The surface covered by this nanobody lies on a DUF2283 domain-containing protein from Actinomycetota. It comprises a short helix with exposed hydrophobic side chains, the polar loop that follows it, parts of the neighbouring strands and an acidic loop.

The target sequence is: MPDDYEIAVDFMDMTNDRHLWARAADARPGLELSIGRHVVVGDEDADPKVARIVAIDADGNVELEVLPGSVESHSDLLAPA

The starting nanobody is: QVQLQESGGGLVQAGGSLRLSCAASGSSISNKNVGWYRQAPGKEREFVAGIFSGGDTNYADSVKGRFTISRDNAKNTVYLQMNSLKPEDTAVYYCAVITLEYDSSLLRYVRDYSYWGQGTQVTVSS

The two are predicted to dock like this:
């Protein structure tokens, strides 16, 4: 997985309300996932985006809401202390 | 069933412009995700640009600022305006339509079908 994003997604699977699902296996190893956390999501050749984790199922798969705009425009959301 | 026909490709000099069209028939693509992809000889197919059912767009880093994807729902057509073309943009360009379906056992939307056009050649001379 490239250093540019934390969870691999296919943006062409995005729903009308800007949601995507990702499997736990598509996340960077060791990434801590929690509802409300913002993460960087990406597709190999496309610009990465910021997404918010809105649900986690029993298998650790995550539902993401993809925010419009650049990663840079949301950079203050990505700095968990 | 959706059928897609790309058009608008051709030979163009570096720095020039082309507008590709992806005309759909058989059903509406107005509420679907539509993407442009390209494949150069000896290379893997790569994403170029997408327009989503909600109207948002995304671009490959290599084309951002030069290419614009748009949709004309009345014509059931998606366009790719390509400006400032470079020799590395030379490829066969394909459009694709992605449909989603709710999967009640997974409790999420999943990809239902992918429909692809036959492709249109773009050649950018130096």
């Amino acid at each position: 997985m490239p250093d540019d994003y934390e969870i691999a997604v296919d943006f062409m699977d995005m729903t009308n309300d800007r949601h995507l699902w990702a499997r736990a296996a598509d996340a960077r190893p060791g990434l801590e996932l929690s509802i409300g956390r913002h993460v960087v999501v990406g597709d190999e050749d496309a610009d990465p985006k910021v997404a918010r984790i809105v649900a986690i199922d029993a298998d650790g798969n995550v539902e993401l809401e993809v925010l419009p705009g650049s990663v840079e425009s949301h950079s203050d959301l990505l700095a968990p202390a | 069933q959706v059928q897609l026909q790309e058009s608008g490709g051709g030979l163009v000099q570096a720095g020039g412009s082309l507008r590709l069209s992806c005309a759909a028939s058989g059903s509406s693509i107005s509420n679907k995700n539509v993407g442009w992809y390209r494949q150069a000889p000896g290379k893997e197919r790569e994403f170029v640009a997408g327009i989503f059912s909600g109207g948002d767009t995304n671009y490959a880093d290599s084309v951002k600022g030069r290419f614009t994807i748009s949709r004309d729902n009345a014509k059931n057509t998606v366009y790719l305006q390509m400006n400032s073309l470079k020799p590395e943009d030379t490829a066969v360009y394909y459009c694709a339509v992605i449909t989603l379906e709710y999967d009640s056992s997974l409790l999420r939307y999943v990809r239902d079908y992918s429909y692809w056009g036959q492709g249109t050649q773009v050649t950018v001379s130096s």

Residues are numbered sequentially along each chain, not by an antibody scheme. All structures and effects on binding are a model's predictions, presumably reasonable but never measured. Each candidate is built on and compared with the reference, the best design so far, which at first is the starting nanobody.

The first candidate is N58E/R111G. In CDR2, N58 hydrogen-bonds to the backbone of target D47, while R111 in CDR3 forms salt bridges with target D10 and D13. This variant is predicted to show far weaker binding than the reference. The model cannot place it reliably, so its contacts are unknown. Both mutations make the binder more negative opposite acidic residues, a plausible cause, though their effects cannot be separated.

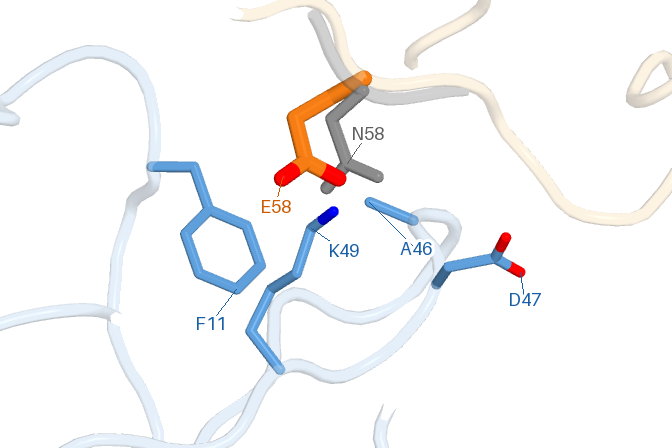
N58E is laid onto the earlier design's pose near target A46, D47 and K49, with the old side chain gray, the new one orange and target residues blue. Dashes in these pictures mark polar contacts in a single prediction; only those that persist from model to model count as bonds in the text.

N58D/Y59V changes adjacent CDR2 residues that both hydrogen-bond to the backbone of target D47, Y59 through its own main chain. Compared with the reference, this variant is expected to bind more weakly. No dependable pose emerges. Valine can still form main-chain bonds, but aspartate lacks the side-chain hydrogen-bond donor of asparagine and may be repelled by the acidic loop.

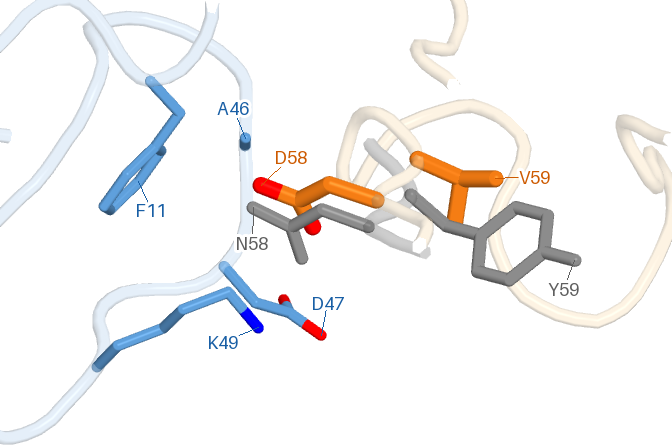
N58D/Y59V is shown with target F11, A46, D47 and K49.

N33D/V34Y moves to CDR1. N33 rests against target M12 and hydrogen-bonds to the backbone at M12 and M14, whereas V34 only grazes M12. Carrying these mutations, the binder is predicted to bind much worse, and its position becomes uncertain. A carboxylate may be a poor partner for this backbone, and tyrosine may be too bulky for its place in the nanobody fold.

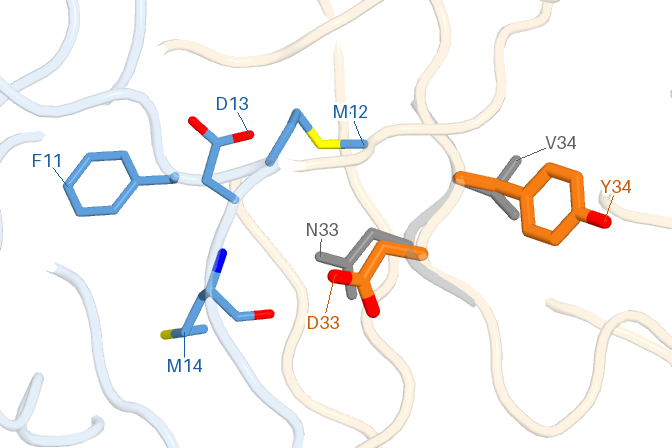
N33D/V34Y is laid onto the earlier pose beside target M12, D13 and M14.

In F52I/R111H, the CDR2 residue replaced is a phenylalanine lying against target F11, M12 and M14, and the CDR3 residue is the arginine paired with target D10 and D13. The variant shows weaker predicted binding than the reference. Without a reliable pose, the explanation rests on chemistry: isoleucine offers less surface to the hydrophobic patch, and histidine is shorter than arginine and mostly uncharged.

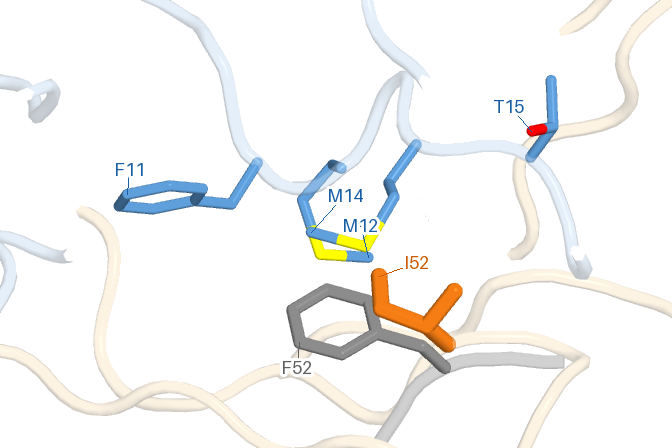
F52I is shown with target F11, M12 and M14.

N33Y/S53Q replaces the asparagine bonded to the backbone of target M12 and M14, along with a CDR2 serine that hydrogen-bonds to target N16. This variant is expected to bind much more weakly, and the model settles on no clear arrangement. Both new side chains can form hydrogen bonds, but they may be too long for spaces that short ones filled.

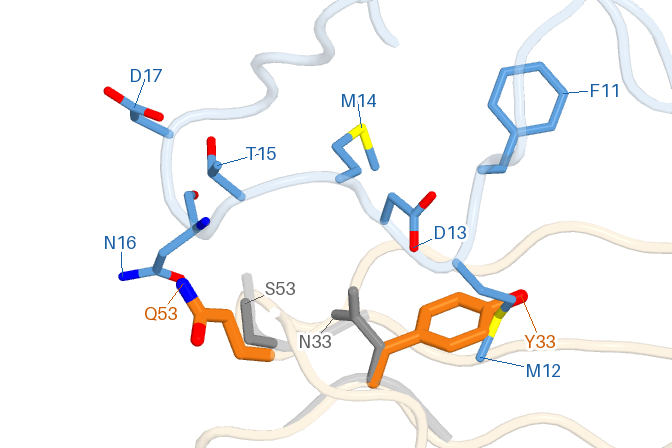
N33Y/S53Q is laid onto the earlier pose along target F11 to D17.

G50W/S53L lies wholly in CDR2, where G50 makes only glancing contact with target M12 and S53 bonds to target N16. With this pair, the binder is predicted to bind worse than the reference. Its pose is unresolved. Tryptophan may find too little room where glycine sat, and a leucine side chain cannot form a hydrogen bond.

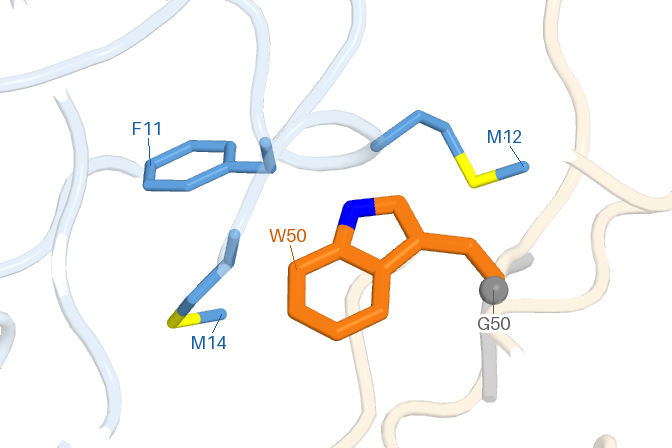
G50W is shown with target F11, M12 and M14.

N33K/R108W couples another substitution of the CDR1 asparagine, at target M12 and M14, with one in CDR3. There R108 lies against target W21 and forms a salt bridge with target D57. Predicted binding is far weaker, and no trustworthy complex is obtained. Tryptophan cannot keep the salt bridge. Aspartate, tyrosine and lysine at position 33 have now all appeared in poor candidates, suggesting a specific need for asparagine, although none was tested alone.

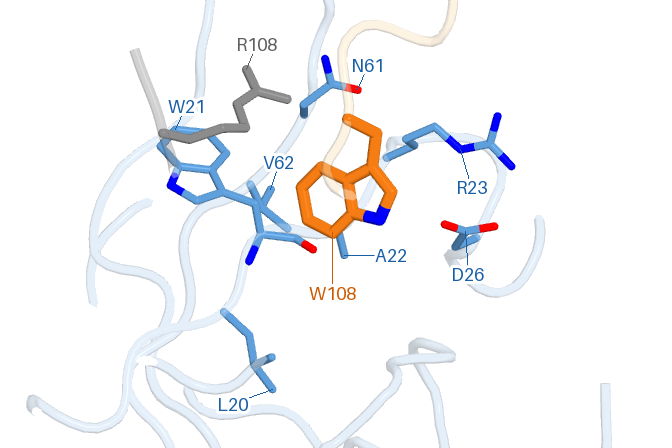
R108W is laid onto the earlier pose near target W21, R23 and N61.

F52Y adds a hydroxyl to the ring that covers target F11, M12 and M14. This variant is expected to bind about as tightly as the reference. Tyrosine covers the same residues, while binder T57 gains a backbone hydrogen bond to target K49 and binder N58 settles against target D47. These additions bring no clear advantage, and the ring seems to be what counts. The mutation is not retained here.

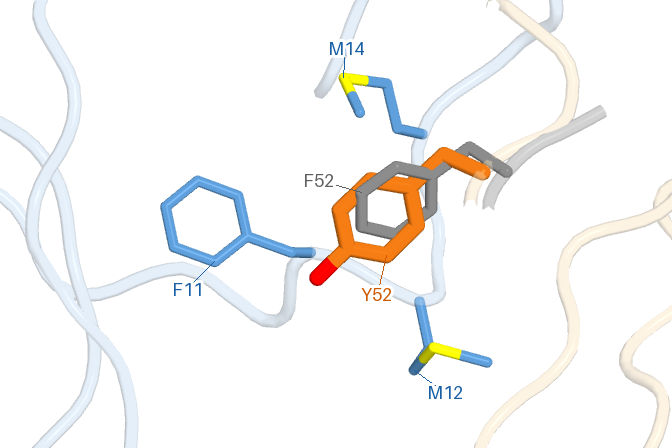
F52Y is shown with target F11, M12 and M14.

S28T/R108G alters a CDR1 serine with no persistent target contact and the arginine that meets target W21 and D57. Carrying both mutations, the binder is predicted to bind worse, and it cannot be positioned with confidence. The arginine is the likelier cause, since glycine supplies neither its charge nor a surface to lay against the tryptophan.

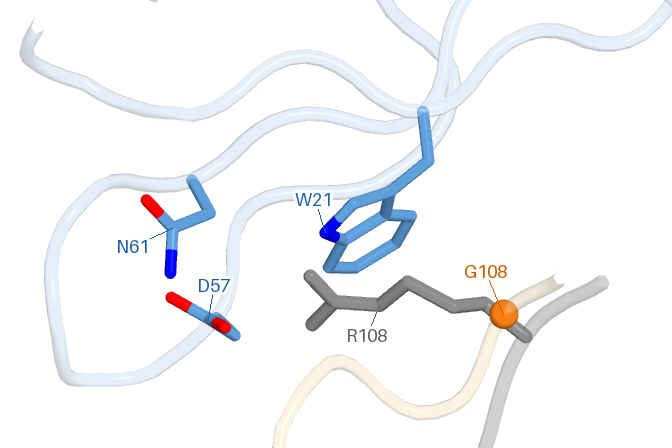
R108G is shown with target W21, D57 and N61.

V34I/N58Q lengthens each of two side chains by one carbon. V34 brushes target M12, and N58 bonds to the backbone of target D47. The variant is predicted to show much weaker binding than the reference. No convincing pose is available to explain so large a loss from conservative mutations. Glutamine may overshoot the backbone, or isoleucine may disturb the fold beneath CDR1.

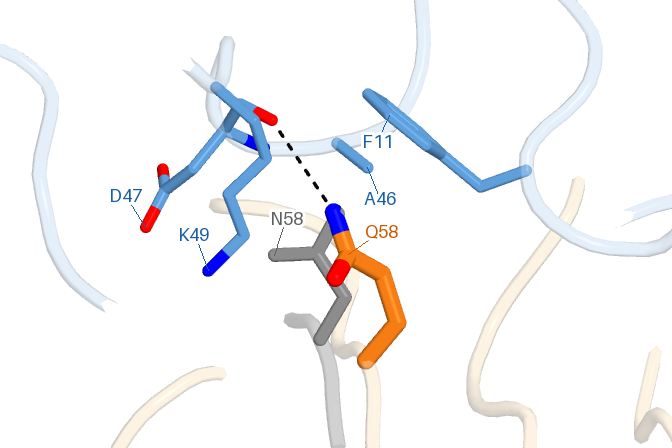
N58Q is shown with target F11, A46, D47 and K49.

Y59N/R108D involves the tyrosine whose main chain pairs with that of target D47 and the arginine beside target W21 and D57. Compared with the reference, this variant is expected to bind far more weakly. Again the placement is uncertain. Aspartate would face D57 with a like charge, and every candidate lacking R108 has fared poorly, though always with a second mutation present.

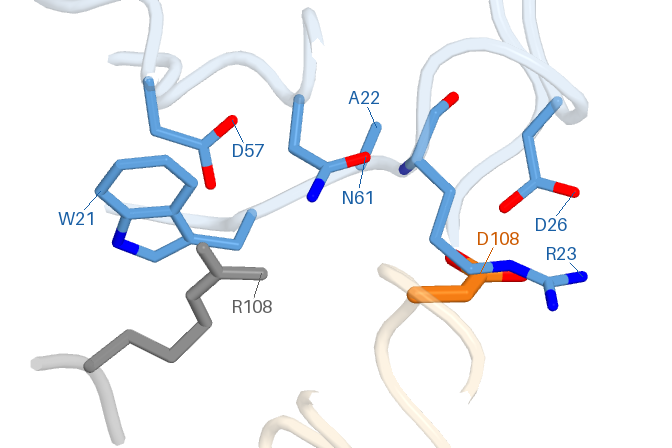
R108D is laid onto the earlier pose near target W21, R23 and D57.

F52Y/G54S revisits the ring on target F11, M12 and M14 and adds a side chain to a CDR2 glycine that scarcely reaches target N16. With these mutations, the binder is predicted to bind better, and it becomes the reference. Y52 keeps the hydrophobic contacts, S54 fits against target N16 and R18, and binder N58 leans on target D47. Because F52Y alone was neutral, the gain probably comes from serine filling a small gap.

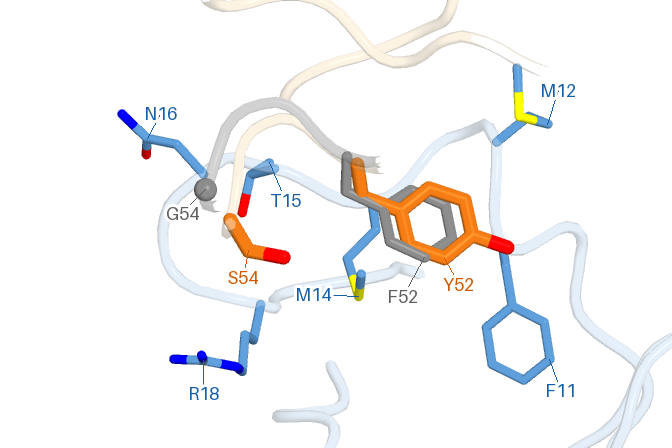
F52Y/G54S is shown with target F11, M12, M14, N16 and R18.

I98R changes a CDR3 isoleucine that rests on target M12. The variant shows stronger predicted binding than the reference. R98 still touches M12 but also forms salt bridges with target D10 and D13, and binder R111 now lies against D13 as well. Arginine seems to suit this border between hydrophobic and acidic surface, its hydrocarbon stem serving one and its charged tip the other. I98R is carried forward.

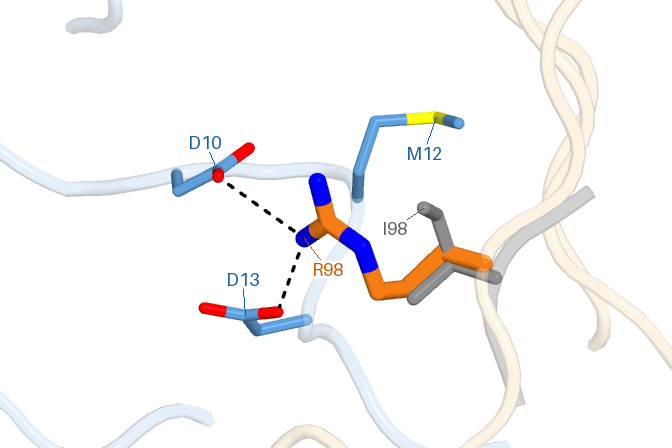
I98R is shown with target D10, M12 and D13.

T99V/Y109H stays in CDR3, where T99 has no lasting target contact and Y109 lies on target T15. This variant is expected to bind less tightly than the reference. V99 remains out of contact and H109 still meets T15. Binder S54 regains contact with target R18, but binder R111 loses its close fit against target D13. A subtle shift of CDR3 is possible, though the contacts do not identify the mutation responsible.

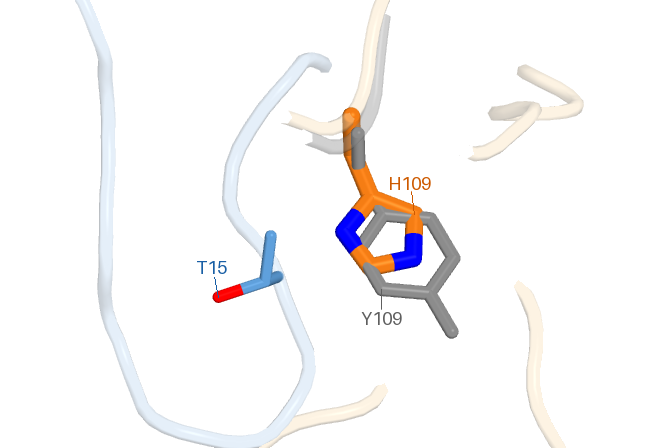
Y109H is shown with target T15.

S54G removes the serine side chain that sits against target N16. Carrying this reversion, the binder is predicted to bind worse than the reference. Glycine once more hardly reaches N16. This single mutation isolates the serine's contribution and supports the idea that it fills a useful space.

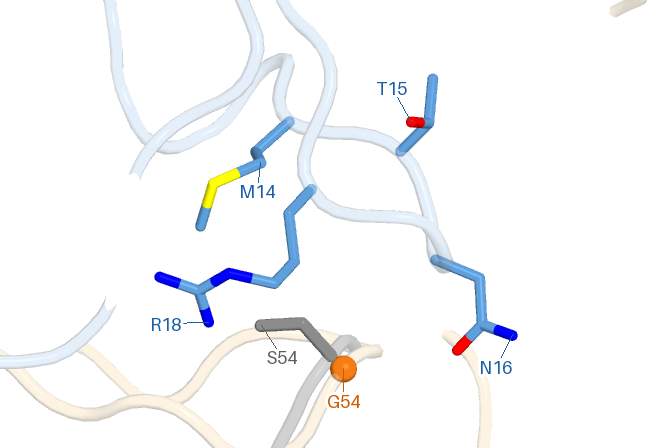
S54G is shown with target M14, T15, N16 and R18.

R111H replaces, on its own, the arginine that lies against target D13 and forms salt bridges with it and with target D10. The variant is predicted to show far weaker binding. Histidine makes only marginal contact with D13, and the salt bridges from this position are gone. Even with R98 serving the same aspartates, the reach and charge of R111 appear essential.

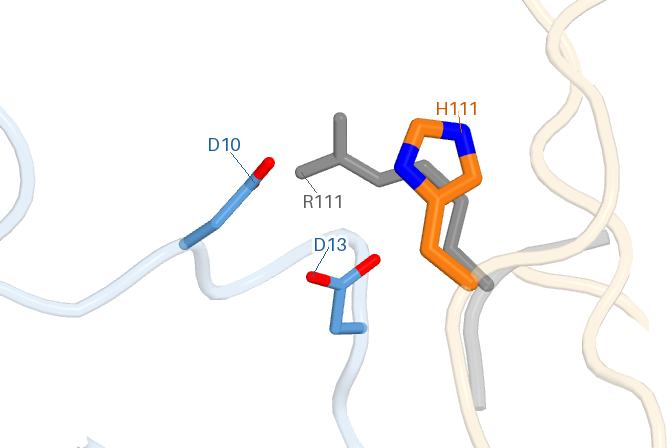
R111H is shown with target D10 and D13.

Y52F/R98F alters the ring on target F11, M12 and M14 and the arginine that touches target M12 and pairs with D10 and D13. Compared with the reference, this variant is expected to bind more weakly. F52 keeps its contacts and F98 still meets M12, but the salt bridges from position 98 vanish, as does the close fit of binder R111 on D13. Framework F47 gains contact with M12, and framework D61 a main-chain bond to target D45, without compensating. Since the two rings at position 52 were interchangeable earlier, the lost charge is the probable cause.

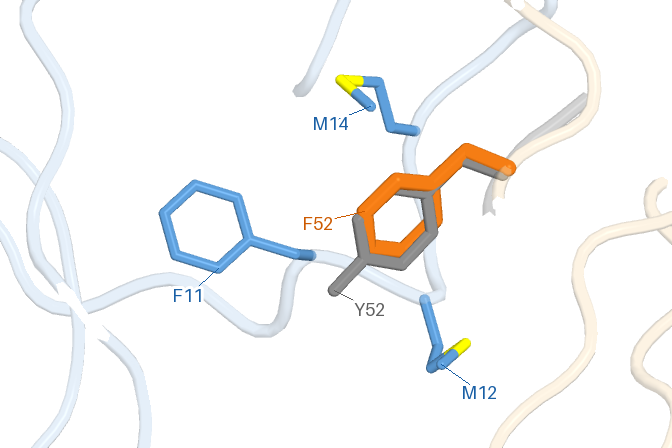
Y52F is shown with target F11, M12 and M14.

Y52V/S53Q changes the same ring on the hydrophobic patch and the adjacent serine, which now nestles against target N16 and bonds to its backbone. With this pair, the binder is predicted to bind much worse, and the model offers no firm pose. Valine probably covers too little of the patch and glutamine may crowd N16, in keeping with the earlier candidates carrying I52 or Q53.

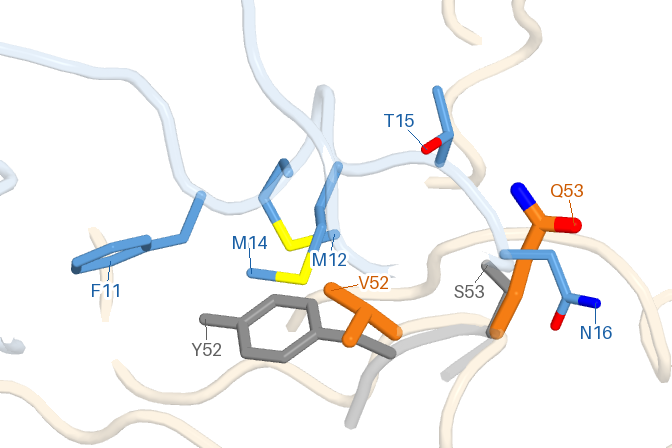
Y52V/S53Q is shown with target F11, M12, M14 and N16.

E101R/Y109H combines a charge reversal at a CDR3 glutamate that makes no sustained target contact with replacement of the tyrosine on target T15. The variant shows stronger predicted binding than the reference, and both mutations are kept. H109 maintains contact with T15 while R101 forms no stable contact, so the contacts do not explain the gain. Longer-range attraction to this acidic target is plausible. Y109H also appeared in a candidate predicted to be weaker, which points toward E101R, but neither was tested alone.

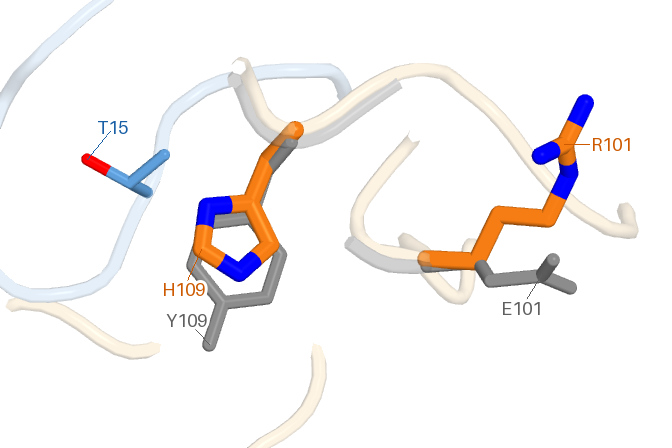
E101R/Y109H is shown with target T15.

The best design overall therefore carries F52Y/G54S/I98R/E101R/Y109H. Its interface is modelled with confidence, and it is predicted to bind far better than the starting nanobody.

Its sequence is: QVQLQESGGGLVQAGGSLRLSCAASGSSISNKNVGWYRQAPGKEREFVAGIYSSGDTNYADSVKGRFTISRDNAKNTVYLQMNSLKPEDTAVYYCAVRTLRYDSSLLRHVRDYSYWGQGTQVTVSS

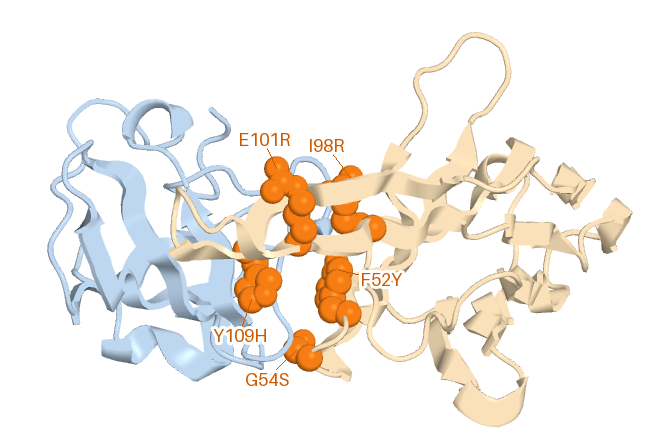
The final complex is shown with the target pale blue, the binder pale orange and the side chains that differ from the start as orange spheres.

For this target, the predictions favor a binder that covers the hydrophobic patch and meets the surrounding acids with positive charge. Target F11, M12 and M14 call for an aromatic ring at binder position 52, either phenylalanine or tyrosine. Target D10 and D13 are best served by arginines at both 98 and 111, as the single mutations show most clearly. Small polar serines at 53 and 54 suit target N16, and either tyrosine or histidine at 109 can cover target T15.

Evidence from paired mutations also favors keeping R108 against target W21 and D57, and the short amides N33 and N58 against the target backbone. The binder's main-chain bond from Y59 and its salt bridge from K64, both to target D47, persist in the best design, as does the salt bridge from binder D56 to target R18, though these salt bridges were never probed. The predictions discourage acidic side chains facing the target's aspartates, loss of the interface arginines, aliphatic replacements for the ring at 52, and longer or bulkier residues where asparagine or serine already fits closely.